# Editing a minibinder against an excisionase-family DNA binding domain

The target is an excisionase-family DNA binding domain from Mycobacteriaceae.

Target sequence: MTVTKNPAIEADPDELLGTDVIAAEMGVCTETVRRRIRNNELRAVKLGGEFRVRRRWVNEYIDSSLVVA

Starting binder sequence: HKYDIKVKLYLLKINDPGSPWQNKVFLVKVDGQPMRVPVQVIREGDIVILRLGGLFKRYRKNMSKDLAKEIKRAIKKEAEKRFGTKVEIIEQ

Every structure and binding outcome described here is a computational prediction, not a measurement.

## Leucine 11 to proline

Which way does predicted affinity move when we change the binder's leucine 11 to proline?

Result: Upward. In the first strand, Leu11 rests against target Val67 and shares a backbone hydrogen bond with it. Pro11 only grazes target Ser65, while binder Lys13 gains a backbone hydrogen bond to that serine and binder Ile14 leaves target Tyr61. Proline restricts the backbone and may favor a useful local shape, though the contacts alone do not explain the gain. This mutant becomes the reference, the best design so far, on which the next edit is made.

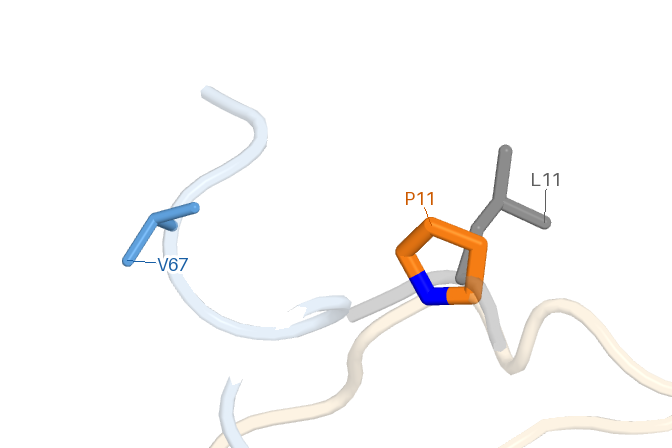
Leucine 11 to proline, with the old side chain in gray, the new one in orange and target Val67 in blue. In every panel, a dashed line is a polar contact in that particular model; the discussion ignores those that don't recur across predictions.

## Leucine 12 to lysine

How would you classify leucine 12 to lysine: predicted to enhance affinity, reduce it, or be neutral?

Result: Affinity-reducing in the prediction, by a wide margin. The binder's Leu12 sits in a loop against target Ile62. With lysine there, the binder cannot be placed reliably on the target. A charged group is probably poorly suited to this hydrophobic contact, and Leu12 stays.

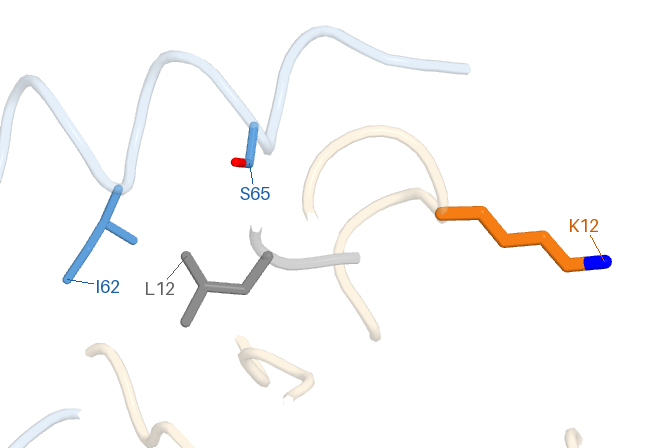
Leucine 12 to lysine, laid onto the earlier design's pose, with target Ile62 and Ser65.

## Lysine 24 to tryptophan

What is your verdict on lysine 24 to tryptophan: a help, a hindrance, or neither for predicted binding?

Result: A help. Neither residue keeps a consistent target contact from this position in the second strand, so the effect appears indirect. Binder Pro11 gains a backbone hydrogen bond with target Val67, binder Tyr10 meets target Val68, and binder Leu12 trades target Ile62 for Ser65. Meanwhile, binder Lys13 loses backbone hydrogen bonds to target Tyr61 and Ser65. Tryptophan may change how the binder's strands settle beside the target's tail. The new reference carries Pro11 and Trp24.

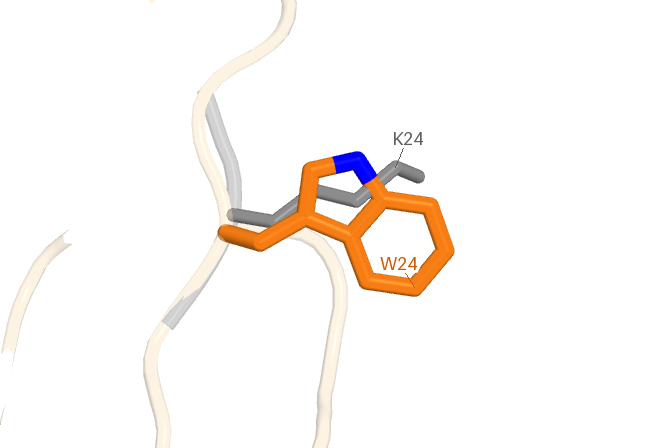
Lysine 24 to tryptophan, with no target residue near enough to be drawn.

## Isoleucine 14 to leucine

If isoleucine 14 to leucine is the only difference from the reference, does predicted binding remain the same?

Result: Yes, about the same. From its binder loop, Ile14 nestles against target Val28, Thr32 and Tyr61. Leucine keeps these partners and also reaches target Met26 and Arg36. Both hydrophobic shapes seem to fit, and touching more residues does not automatically improve a design. We keep Ile14.

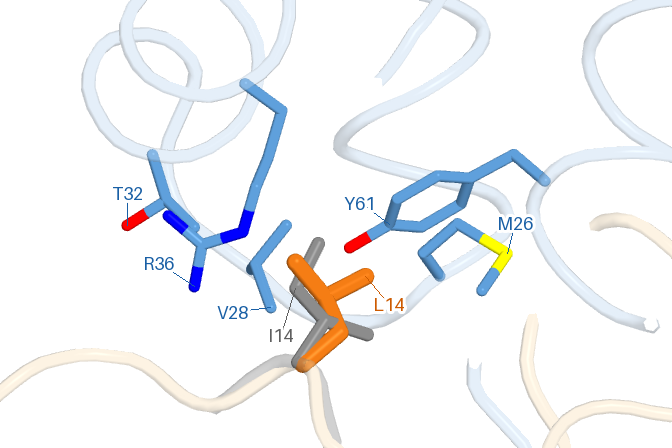
Isoleucine 14 to leucine, among target Met26, Val28, Thr32, Arg36 and Tyr61.

## Glutamate 70 to glutamine

In which direction does modelled affinity move with glutamate 70 to glutamine?

Result: Nowhere; it stays roughly put. The edit removes a negative charge from the binder's second helix, where neither side chain has a lasting contact with the target. That charge probably matters little to the interface, and the reference is unchanged.

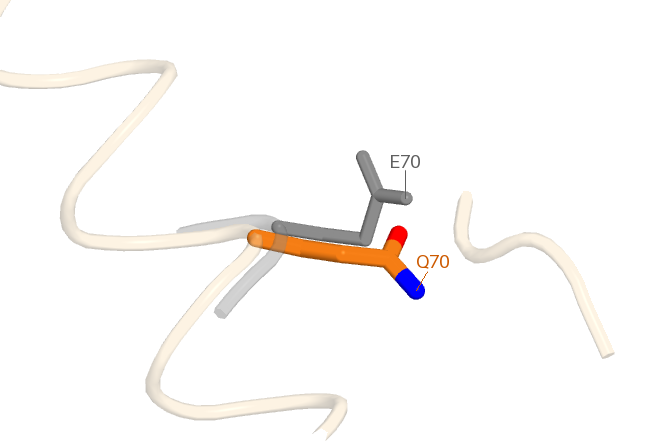
Glutamate 70 to glutamine, with no target residue close enough to show.

## Proline 17 to leucine

Would you class proline 17 to leucine as enhancing, reducing, or neutral for predicted affinity?

Result: Reducing, and sharply. The binder's loop residue Pro17 only brushes target Thr32, and leucine makes an equally faint contact with target Arg35. However, the binder shifts on the target, and its Gln40 loses a hydrogen bond to the backbone of target Met26. Proline's value here may lie in holding the loop's shape, and it is retained.

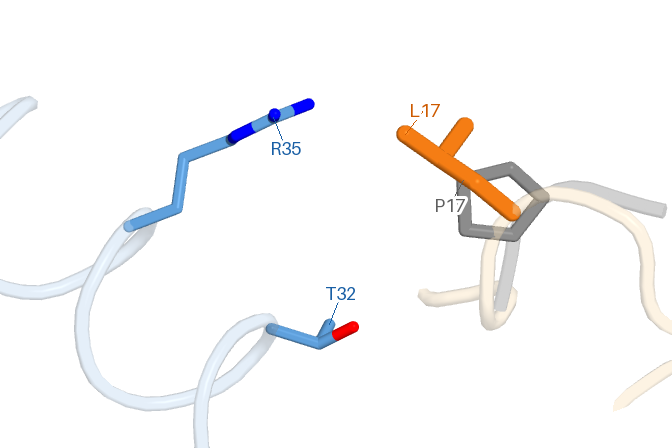
Proline 17 to leucine, near target Thr32 and Arg35.

## Proline 11 to leucine

Is changing proline 11 to leucine, the starting residue, a help, a hindrance, or neither for computed binding?

Result: A serious hindrance. In the reference, Pro11 lies against target Val67, and their backbones share a hydrogen bond. The mutant has no dependable bound arrangement. Leucine makes those same contacts in the starting design, which has Lys24, so its effect appears to depend on the surrounding sequence. Pro11 stays.

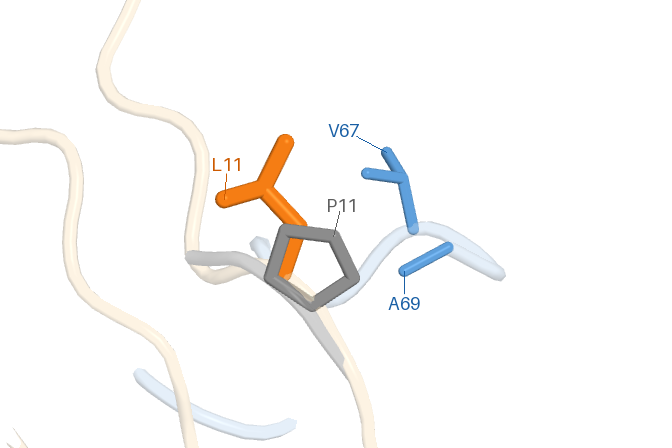
Proline 11 to leucine, with target Val67 and Ala69.

## Proline 11 to valine

With proline 11 to valine as the sole edit, is binding expected to remain the same?

Result: No, it is predicted to decrease. Val11 preserves the backbone hydrogen bond with target Val67, but leans on target Ala69 instead. Binder Leu12 swaps target Leu66 for Ile62, and binder Gln40 loses its bond to the backbone of target Met26. New contacts from binder Lys13 to target Val67 and binder Ile14 to target Met26 evidently do not compensate. Since leucine also falls short, proline's rigid ring may matter more than hydrophobic bulk. We keep it.

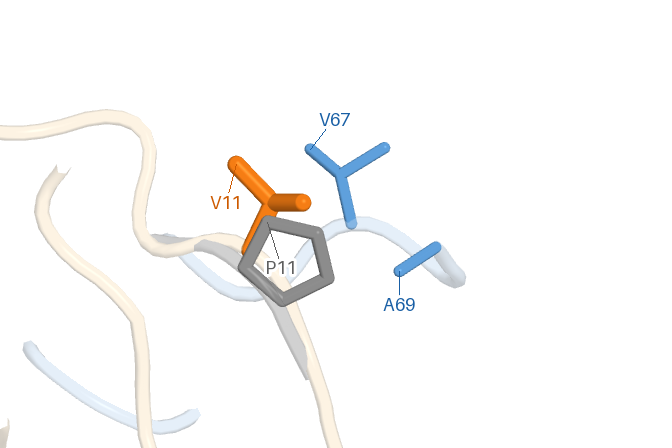
Proline 11 to valine, beside target Val67 and Ala69.

## Arginine 36 to glutamate

Where does predicted affinity go with arginine 36 to glutamate?

Result: Steeply downward. Arg36, in the binder's third strand, lies along target Asn59 and Ile62 and forms a salt bridge with target Asp63. Glutamate keeps the packing but puts a negative charge beside Asp63, probably replacing attraction with repulsion. Binder Ile14 also exchanges target Val28 and Thr32 for Met26 and Ser65. The edit is dropped.

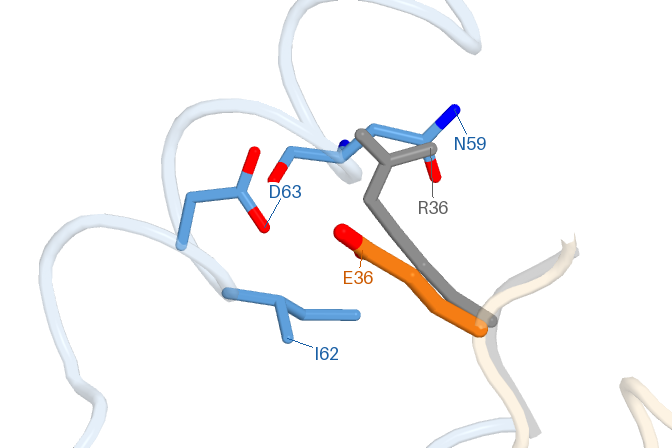
Arginine 36 to glutamate, facing target Asn59, Ile62 and Asp63.

## Tyrosine 3 to phenylalanine

Is tyrosine 3 to phenylalanine predicted to be affinity-enhancing, affinity-reducing, or neutral?

Result: Neutral. The edit takes a hydroxyl group off a loop residue near the binder's amino terminus. Neither ring engages the target consistently, so there seems to be little at the interface to lose. Tyr3 remains.

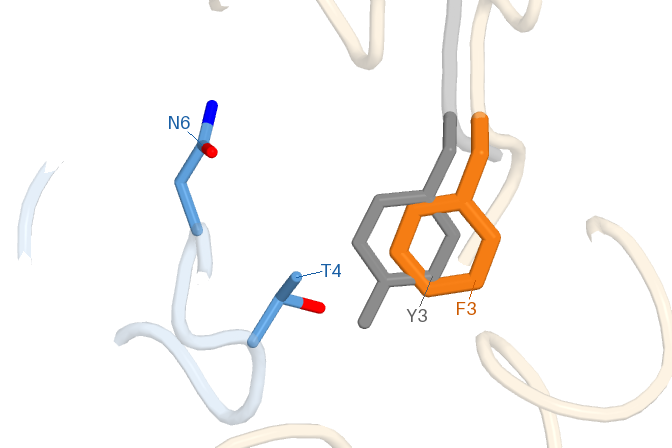
Tyrosine 3 to phenylalanine, with target Thr4 and Asn6.

## Proline 34 to valine

How do you judge proline 34 to valine: a help, a hindrance, or neither for modelled binding?

Result: Neither, really. Pro34, in the third strand, skims target Glu10, whereas valine finds no regular partner. Neighboring binder Gln33 gains a hydrogen bond to the backbone of target Asn6 and a contact with target Ile9, without clear benefit. This proline seems more replaceable than those at binder positions 11 and 17, but the reference stands.

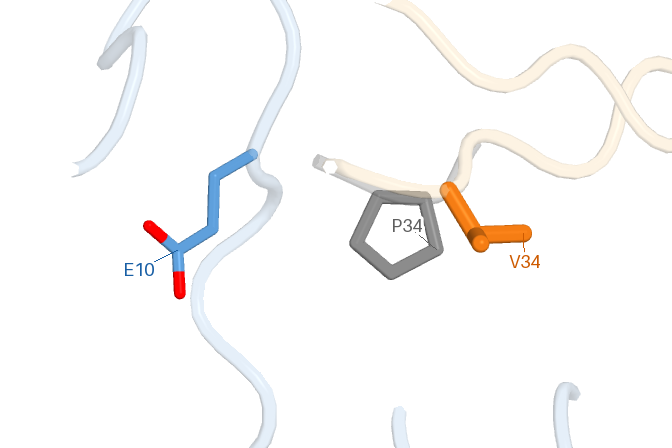
Proline 34 to valine, near target Glu10.

## Arginine 36 to serine

If a mutant differs from the reference only by arginine 36 to serine, does predicted binding hold steady?

Result: No, it falls a long way. Serine makes only glancing contact with target Ile62, giving up arginine's packing along the target helix and its salt bridge to Asp63. Serine is uncharged, so repulsion cannot be the only way to fail here; it is probably too short. Arg36 stays.

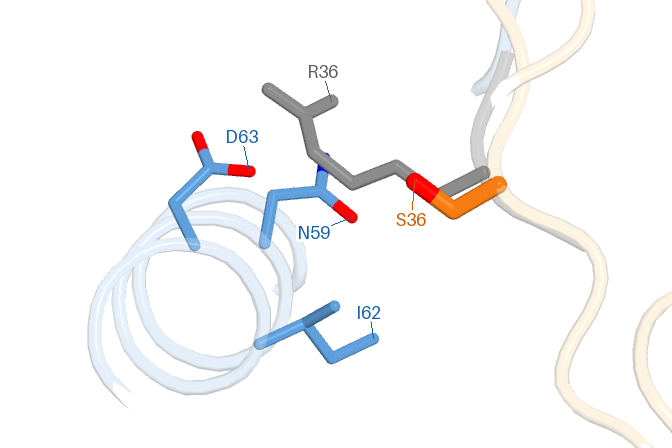
Arginine 36 to serine, opposite target Asn59, Ile62 and Asp63.

## Proline 38 to leucine

Which direction does computed affinity take with proline 38 to leucine?

Result: Downward. Pro38, in the third strand, sits against target Met26. Leucine keeps that contact and adds target Ile62, while binder Gln33 gains target Ile9. But binder Ile14 leaves target Val28 and Thr32 for Met26 and Ser65, suggesting that the larger side chain disturbs the fit nearby. We keep Pro38.

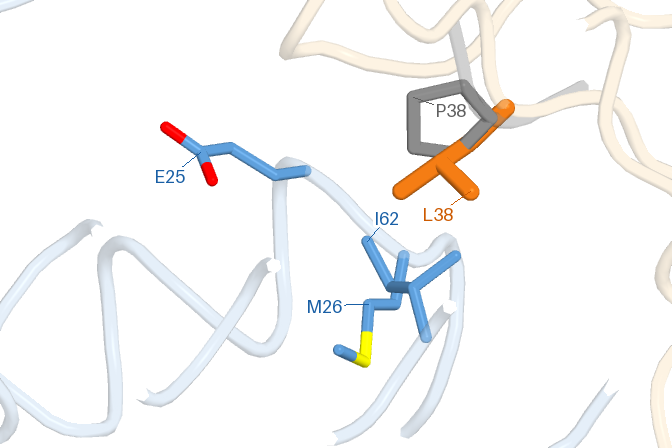
Proline 38 to leucine, with target Glu25, Met26 and Ile62.

## Leucine 27 to valine

Which label fits the prediction for leucine 27 to valine: affinity-enhancing, affinity-reducing, or neutral?

Result: Predicted to be affinity-reducing. Leu27, in the binder's second strand, just reaches target Leu66, and the shorter valine has no persistent target contact. So faint a contact hardly explains the loss; the binder's own packing may also suffer. The edit is set aside.

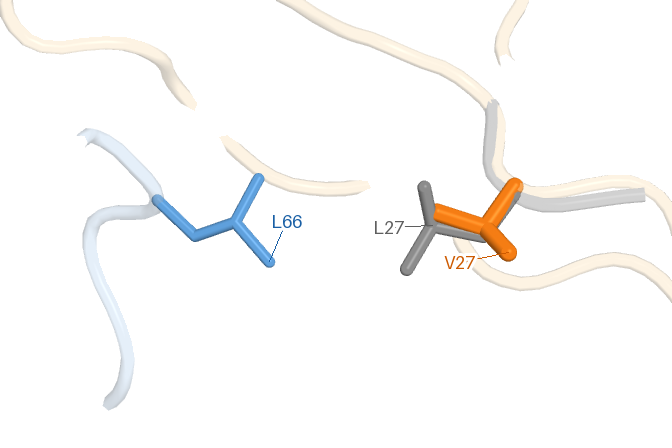
Leucine 27 to valine, near target Leu66.

## Glutamine 40 to asparagine

Your verdict on glutamine 40 to asparagine: does it help predicted binding, hinder it, or neither?

Result: It helps. Both side chains extend from the third strand to rest on target Gly27, but the hydrogen bond moves from the backbone of target Met26 to that of Gly27. Asparagine offers the same amide on a shorter, less flexible arm, which may better suit this target loop. Asn40 joins Pro11 and Trp24 in the reference.

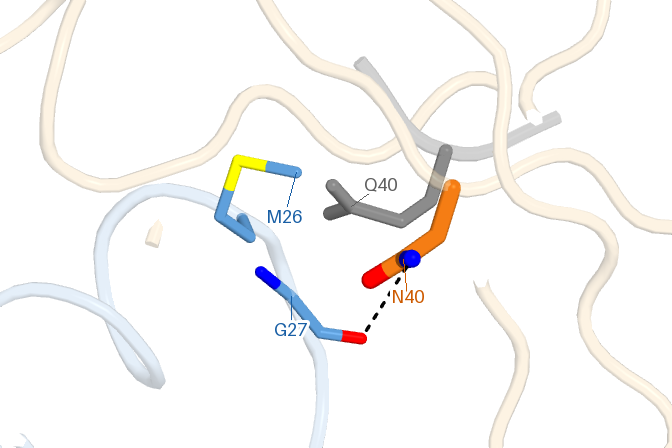
Glutamine 40 to asparagine, beside target Met26 and Gly27.

## Arginine 36 to glutamine

Suppose arginine 36 to glutamine is the only change to this reference: does modelled binding remain the same?

Result: Yes, roughly. Glutamine preserves the packing against target Asn59 and Ile62, and replaces the salt bridge with hydrogen bonds to target Asp63 and the Asn59 backbone. Binder Asn40 gains a bond to the backbone of target Met26, while binder Ile14 loses target Val28 and binder Pro38 loses target Glu25 and Met26. Set beside glutamate and serine, this suggests that position 36 needs reach and a hydrogen bond donor, with positive charge optional. The reference keeps Arg36.

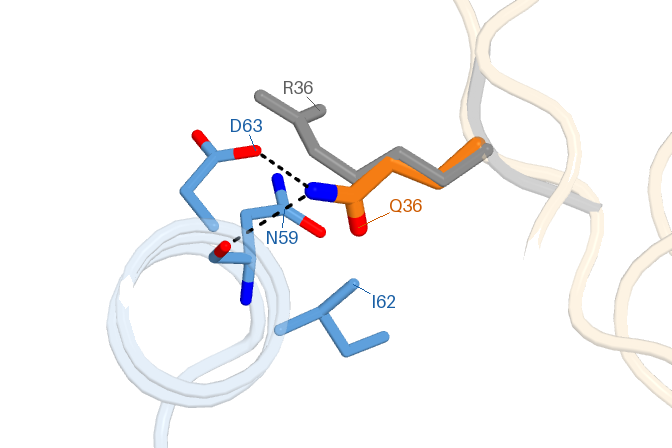
Arginine 36 to glutamine, with target Asn59, Ile62 and Asp63.

## What this target wants from a binder

The best design combines leucine 11 to proline, lysine 24 to tryptophan and glutamine 40 to asparagine. It is predicted to bind far better than the start, and its interface is modelled with confidence.

Final binder sequence: HKYDIKVKLYPLKINDPGSPWQNWVFLVKVDGQPMRVPVNVIREGDIVILRLGGLFKRYRKNMSKDLAKEIKRAIKKEAEKRFGTKVEIIEQ

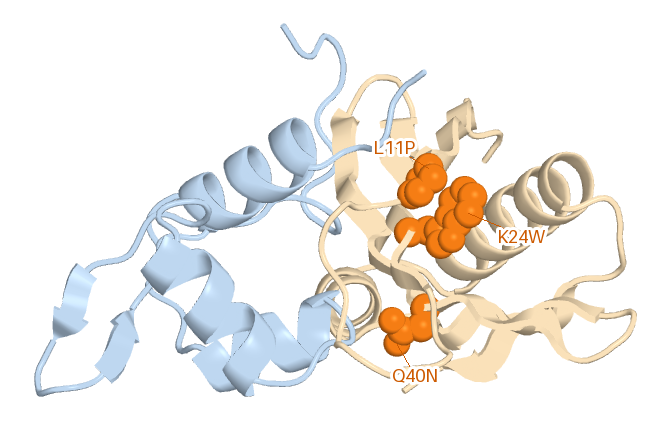
The whole final complex, with the target in pale blue, the binder in pale orange and the side chains that differ from the start as orange spheres.

Along the target's Ser65 to Val68, the predictions favor hydrophobic packing from binder Tyr10, Pro11 and Leu12, with backbone hydrogen bonds from Pro11 and Lys13. Proline is preferred over leucine or valine at position 11, and binder Trp24 appears to help indirectly.

Around the target's Met26 to Thr32, they favor isoleucine or leucine at binder position 14, proline at 17 and 38, and a short amide at 40 that bonds to the target backbone. At the target helix bearing Asn59, Ile62 and Asp63, they favor a long hydrogen bond donor at binder position 36, either arginine or glutamine.

Other modelled contacts remain untested by edits. Binder Asp16 hydrogen-bonds to target Cys29 and Thr32, binder Gly54 pairs its backbone with target Ala24, and binder Arg58 forms a salt bridge with target Glu15. Binder Val30, Gln33, Met35 and Tyr59 gather around target Ile9.

In the binder, the predictions argue against lysine at 12, an acidic or very short side chain at 36, leucine at 17 or 38, and trimming Leu27 to valine. They favor preserving backbone shape and well-matched polar partners over simply adding contacts.